# Side-chain choices in a minibinder for an Rrf2 family protein

The target is an Rrf2 family protein from Massilia.

Target sequence: MRADFRLARMLHALVHIHGRKGTTSSEELAVVLDTNPVLVRRMMGGLRDAGYVQSTAGRNGGWVLSVDPDSITMLDVYEALEEPVIFAIGANVDHPGCAQEQAISGALEVAMAQAAGALLREFSQVKLSAFMPPPNA

Starting binder sequence: PTTAALNRMSADTLLYILFQLRQQMRRARKAGDGREFRRLSREIEKVMAVAKRRFPGDKGLKSKNRPV

Modelled complex:
């Protein structure tokens, strides 16, 4: 599995949109994120479905934040990804009914659930506003 | 997971469980599977009830007030 830059890109897009004091087109975001507008629209669609951005129609259309940056976290943004994967480690089922395989799979599931929970905990502690200037700066 | 199992889980494990259920619910919504969506919504409410009782000040285990 190659590195998944989508969380970093979504966060950067949201910070950029907030700083623009208006709408930001998918074409502008594609330049900012060094990617193409089709991928930007897919990414922003996930954020829109989560209620974090809105799209506007018309000649001045684009993206705007629809939430207070103090009200959402890095975890909220991560949950808006399409099919996020935390670890590329799986528990196989080659021999259903094998006691050793079941014990190994169970141990993997417990360890990974605990580790994944810890990572998500870290994300839950970082507000989107942490990447933005203070309101009176 | 049963309520008994949820009562034994760490706060971080409950956070992971909620994350997974929310992802499954998003898939169900995209698939137009209203029955699965409602089943998952009830599961999330069950996990949230345990989380609020066991870890009442935990901001990471907060309820989401936005549509999934």
């Amino acid at each position: 599995m190659r590195a998944d830059f989508r969380l970093a890109r979504m966060l950067h897009a949201l910070v950029h949109i907030h700083g623009r004091k208006g709408t930001t087109s998918s074409e502008e975001l594609a330049v900012v994120l060094d990617t193409n507008p089709v991928l930007v629209r897919r990414m922003m669609g996930g954020l829109r479905d989560a209620g974090y951005v809105q799209s506007t129609a018309g000649r001045n259309g684009g993206w705007v934040l629809s939430v207070d940056p103090d009200s959402i976290t890095m975890l909220d943004v991560y949950e808006a990804l399409e099919e996020p994967v935390i670890f590329a480690i799986g528990a196989n089922v080659d021999h259903p009914g094998c006691a050793q395989e079941q014990a190994i799979s169970g141990a993997l599931e417990v360890a990974m659930a605990q580790a994944a929970g810890a990572l998500l905990r870290e994300f839950s502690q970082v507000k989107l506003s942490a990447f933005m200037p203070p309101p009176n700066a | 997971p049963t309520t008994a199992a949820l009562n034994r889980m760490s706060a971080d494990t409950l956070l992971y469980i909620l994350f997974q259920l929310r992802q499954q619910m998003r898939r169900a919504r995209k698939a137009g599977d209203g029955r699965e969506f409602r089943r998952l919504s009830r599961e999330i409410e069950k996990v949230m009830a345990v989380a609020k009782r066991r870890f009442p000040g935990d901001k990471g285990l907060k309820s989401k007030n936005r549509p999934v």

All structures and outcomes here are predicted by a model, and none has been checked by experiment.

## The binder's helix 2 and its surroundings

Problem: The starting design is the first incumbent, the design to beat. Does lengthening an acid in its helix 2 with D12E matter?

Solution: The candidate ranks about the same, and D12 stays. Either acid rests against target G117 and A118 and forms a salt bridge with target R121, although binder Y16 loses contact with target L120.

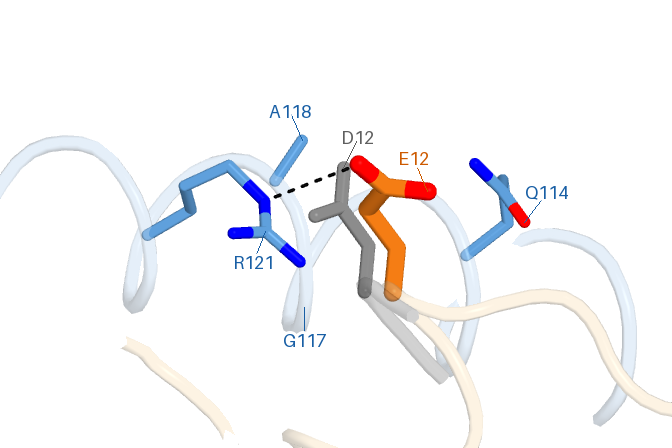
D12E beside target Q114, G117, A118 and R121, with the old side chain gray, the new one orange and target residues blue. Dashes in these pictures mark polar contacts in a single prediction; a bond that most other predictions lack is treated as absent in the text.

Problem: What does P67A do in the binder's C-terminal loop?

Solution: The ranking hardly moves, so proline is kept. Neither residue makes a lasting contact with the target.

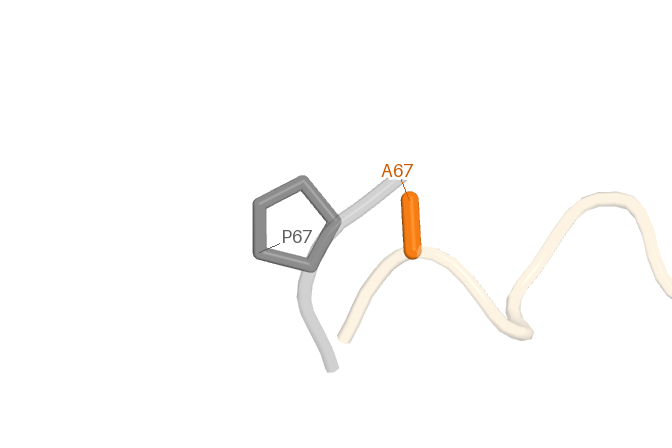
P67A, with no target residue near enough to draw.

Problem: How does L61P, in binder helix 4, fare?

Solution: It is about level with the incumbent, which stays. Leucine only grazes target R121, and proline has no stable partner. Binder K64 loses its salt bridges to target D76 and E79, and binder Y16 its contact with target L120, suggesting that these interactions are dispensable here.

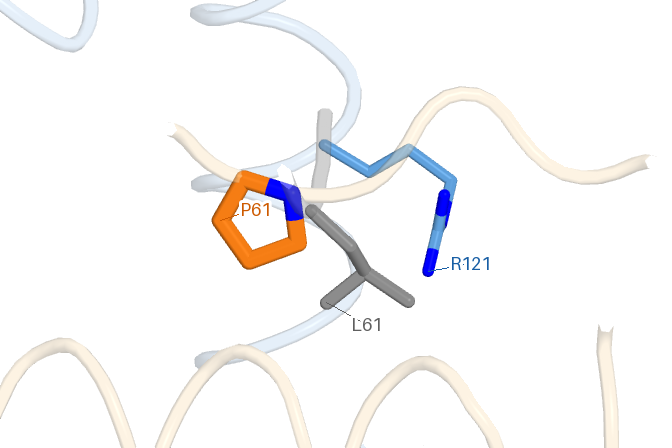
L61P beside target R121.

Problem: What follows when S10K adds a positive charge to the loop before binder helix 2?

Solution: There is no real change in rank, and serine remains. It has no consistent partner at this stage, and lysine merely brushes target Q114.

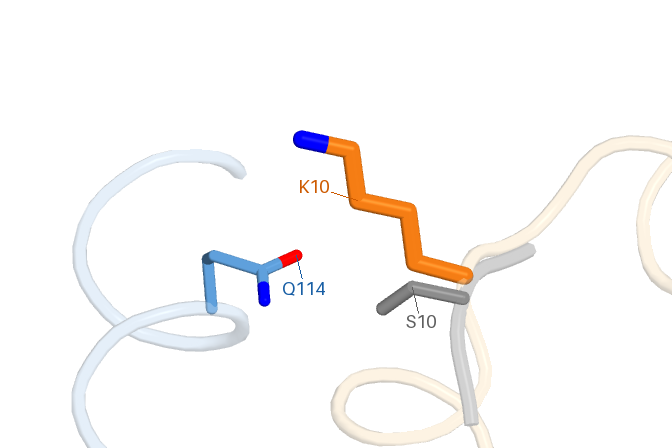
S10K beside target Q114.

Problem: How does T13I, in binder helix 2, compare with the incumbent?

Solution: It is superior by the score and is carried forward. Threonine skims target A113 and Q114, whereas isoleucine sits against both, plausibly because a larger nonpolar group covers this patch of helix more fully. Binder D12 also gains a hydrogen bond to target Q114, while binder Y16 loses contact with target L120.

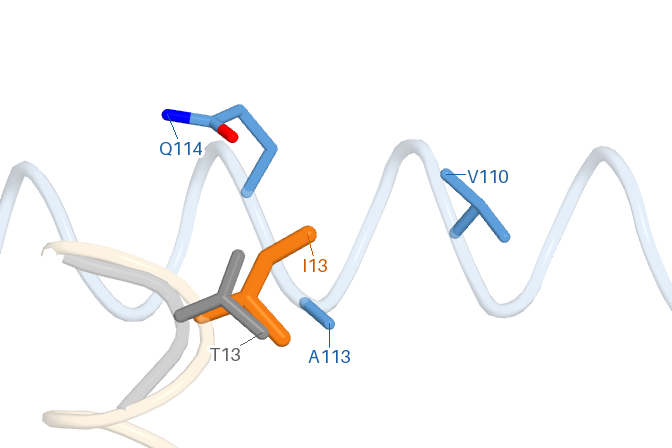
T13I beside target V110, A113 and Q114.

## Around target R121 and the acidic loop

Problem: What happens when D58H removes an acid from a binder loop?

Solution: The candidate roughly ties, so D58 stays. Aspartate forms a salt bridge with target R121, while histidine lies against the same arginine. That packing may make up for the lost charge pair.

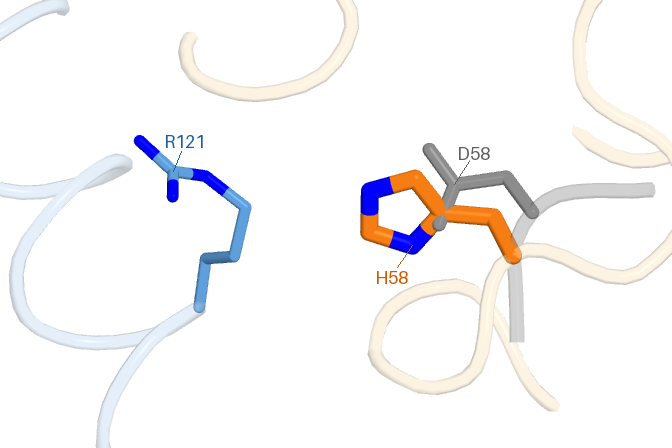
D58H beside target R121.

Problem: Does R27K, which keeps the charge in binder helix 2, alter the ranking?

Solution: Not appreciably, and the incumbent stands. Arginine packs and pairs with E83 in the target's acidic loop, but lysine finds no regular partner. Gains elsewhere may compensate: a salt bridge from binder K62 to target D76 and a hydrogen bond from binder K64 to target Y52.

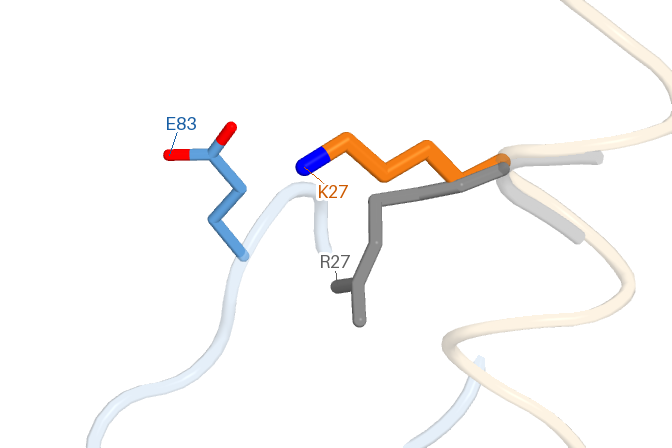
R27K beside target E83.

Problem: What comes of K30A, a turn farther along the binder helix?

Solution: It ranks much like the incumbent and is not adopted. Alanine gives up the salt bridge to target E82, a pairing that apparently contributes little.

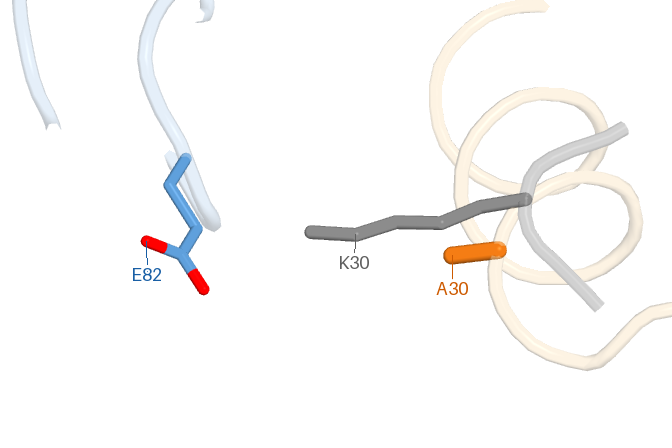
K30A beside target E82.

Problem: Where does G60S, in binder helix 4, rank?

Solution: This candidate ranks better and becomes the incumbent. Glycine scarcely meets target R121 and S124, whereas serine makes a hydrogen bond to S124. A short hydroxyl side chain seems well matched to this polar spot on the target helix.

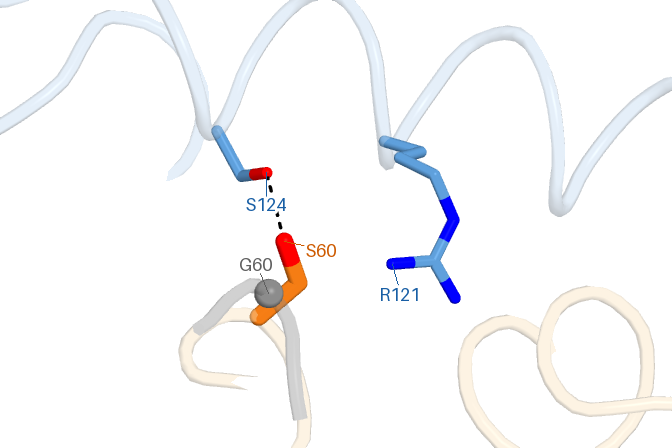
G60S beside target R121 and S124.

Problem: What is the effect of R26M, a nonpolar substitution in binder helix 2?

Solution: The rank is essentially unchanged, and arginine is retained. Methionine preserves the packing against target A80 but cannot supply arginine's hydrogen bonds to the backbone of target E79, A80 and L81. Binder Y16 also loses target I86. Binder Q23 picks up a bond to the backbone of target L81, perhaps offsetting the losses.

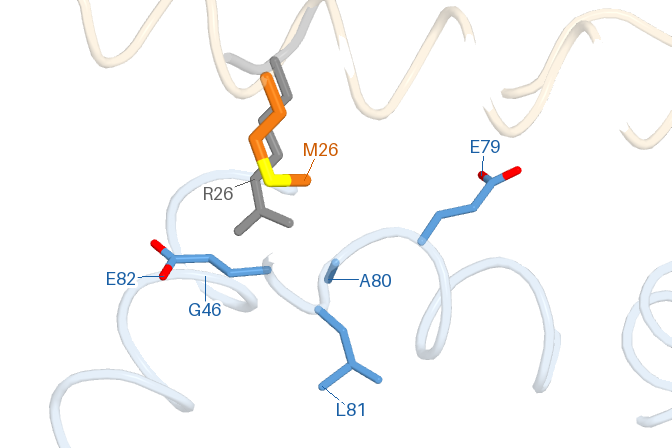
R26M beside target G46, E79, A80, L81 and E82.

Problem: How does binder helix 2 respond to the charge reversal D12K?

Solution: The result is inferior by the score, so D12 stays. Lysine still lies against target G117 and A118 but loses the hydrogen bond to target Q114 and the salt bridge to target R121. The bond between binder S60 and target S124 goes too. Since glutamate is tolerated here, the likely trouble is a positive charge next to R121.

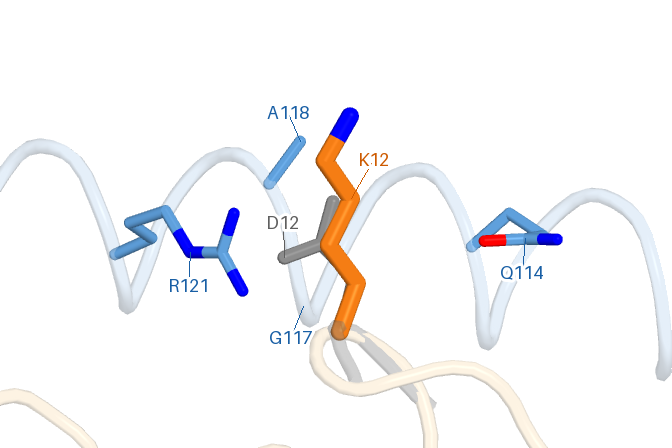
D12K beside target Q114, G117, A118 and R121.

## The target helices bearing E79 and Q114

Problem: What does K64M, which removes a charge from binder helix 4, do to the ranking?

Solution: The candidate ranks better and takes over as incumbent. Lysine's salt bridges to target D76 and E79 disappear, and methionine only brushes target L75 and E79. New packing appears elsewhere: binder F19 against target L75, binder R22 against target E79, and binder S60 against target R121. The benefit may therefore lie in how the binder settles as a whole. Losing the bridges is probably not enough, since L61P loses them without improvement.

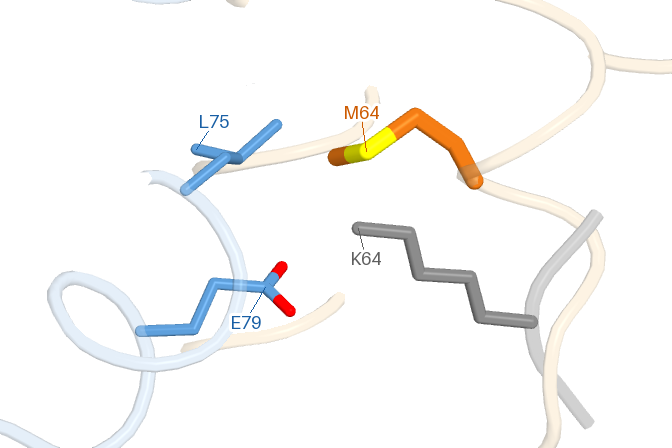
K64M beside target L75 and E79, with the old binder overlaid on the new pose.

Problem: How does the smaller side chain of Y16V fare in binder helix 2?

Solution: It ranks worse, and tyrosine is kept. The ring spans target I86, A113 and A116, while valine reaches only A116, probably leaving this nonpolar patch underfilled. Binder D12 also loses its hydrogen bond to target Q114 and its contact with target A118, and binder R27 its bridge to target E83.

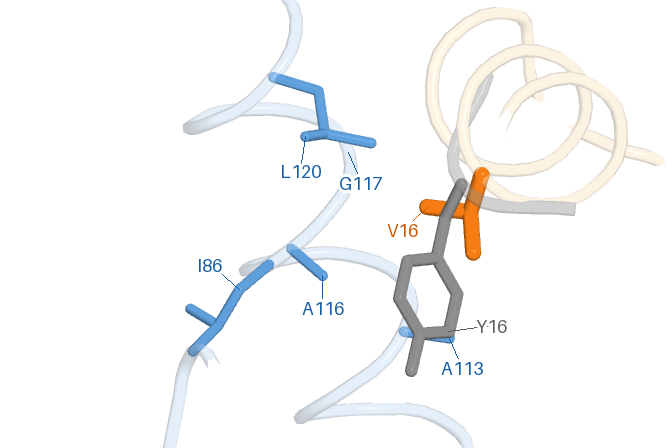
Y16V beside target I86, A113, A116, G117 and L120.

Problem: Does adding a methyl group with S10T matter in the binder's loop?

Solution: The two designs are comparable by the score, so serine stays. In this incumbent it already forms a hydrogen bond with target Q114. Threonine keeps the bond and adds packing there, without evident benefit.

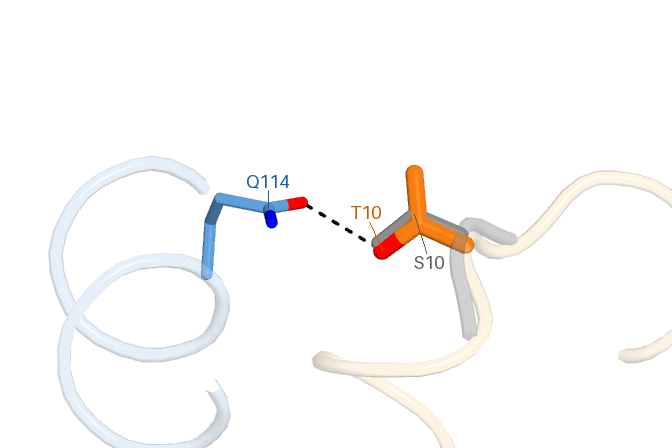
S10T beside target Q114.

Problem: What happens when I13T restores the starting residue in binder helix 2?

Solution: The candidate ranks about the same, and I13 remains. Packing against target A113 and Q114 dwindles to a light touch, and binder R22 stops packing against target E79. The contacts do not explain why isoleucine's earlier advantage is absent; it may matter less once binder S60 and M64 are present.

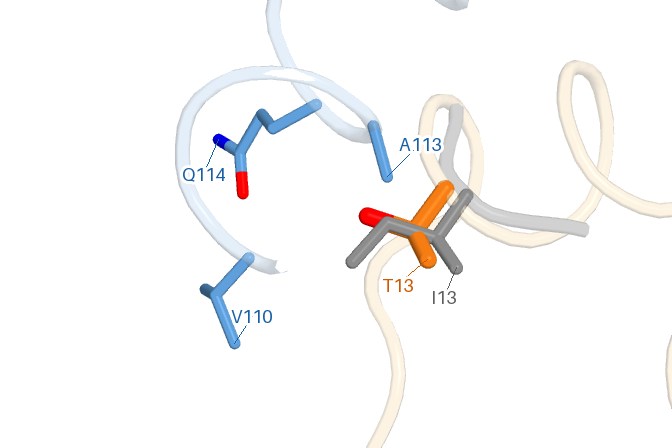
I13T beside target V110, A113 and Q114.

Problem: How does the aromatic substitution R22Y in binder helix 2 compare?

Solution: By the score it is inferior, and the incumbent holds. Arginine both lies against target E79 and pairs with its charge, whereas tyrosine makes no sustained contact. Binder R66 gains a bridge to target E79, but that apparently cannot replace a long, positive side chain at position 22.

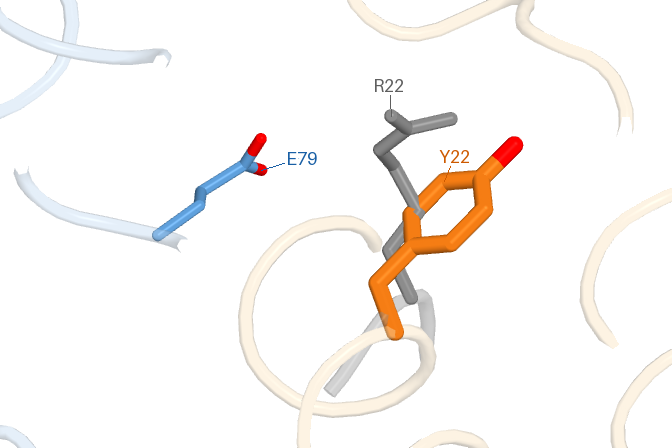
R22Y beside target E79.

Problem: What does the more flexible side chain of L15M do in binder helix 2?

Solution: It makes little difference to the rank, so leucine stays. Leucine meets target L120 and R121, and methionine meets target G117 and L120, suggesting that either nonpolar chain can cover L120. Binder M64 gains packing against target L75, while binder R27 loses its bridge to target E83.

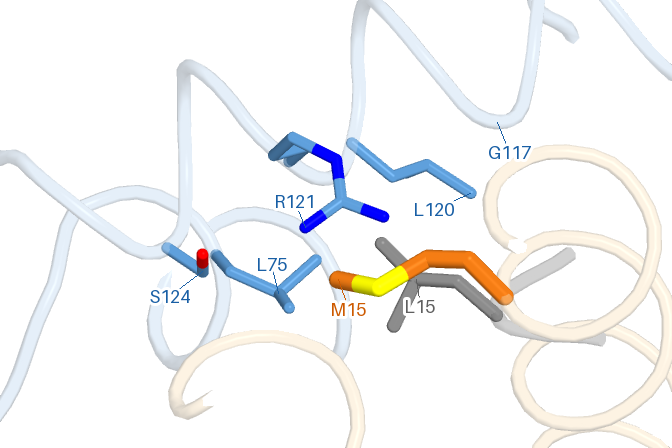
L15M beside target L75, G117, L120, R121 and S124.

## Beside target E82

Problem: Where does K30L, in binder helix 2, place the design?

Solution: It comes out about even and is not taken up. Leucine loses the bridge to target E82 and only grazes target D49. Binder R22's packing against target E79 and binder R27's bridge to target E83 also vanish. As with K30A, the charge here looks optional.

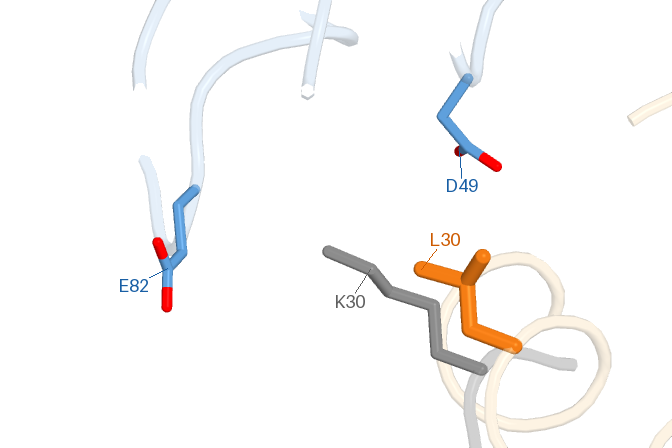
K30L beside target D49 and E82.

## The whole interface

The best design carries T13I/G60S/K64M. It ranks far better than the start, and its interface is predicted with confidence.

Final binder sequence: PTTAALNRMSADILLYILFQLRQQMRRARKAGDGREFRRLSREIEKVMAVAKRRFPGDKSLKSMNRPV

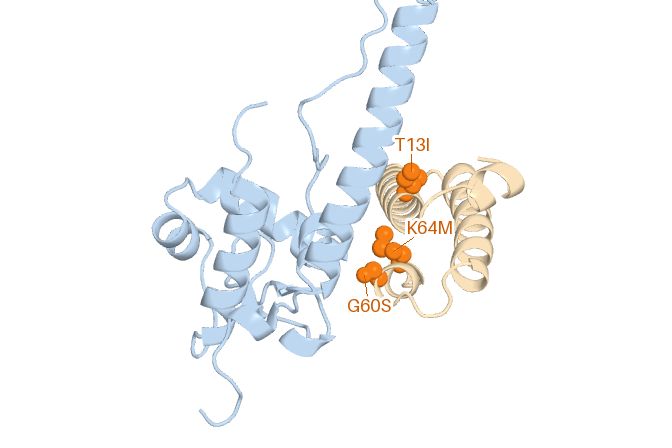
The final complex, with the target pale blue, the binder pale orange and the T13I/G60S/K64M side chains as orange spheres.

The predictions favor a binder whose helix 2 presents nonpolar side chains flanked by complementary charges. The best-supported choices are an acid at binder position 12 facing target R121, a large ring at 16 across target I86, A113 and A116, and arginine at 22 against target E79. Leucine or methionine at binder position 15 covers target L120. Binder F19 lies among target L75, Y78, E79, P84 and L120, and binder Q23 bonds to the backbone of target E79, but neither is varied, so their importance is inferred from contacts alone.

In binder helix 4, the predictions prefer serine to glycine at 60, within reach of target S124, and methionine to lysine at 64. Isoleucine at binder position 13 helps in the starting design but matters little later. The salt bridges from binder positions 27, 30 and 58 can each be given up with little change in rank. The substitutions to avoid are those that put a positive charge at 12, shrink the ring at 16 to valine, or trade the arginine at 22 for tyrosine.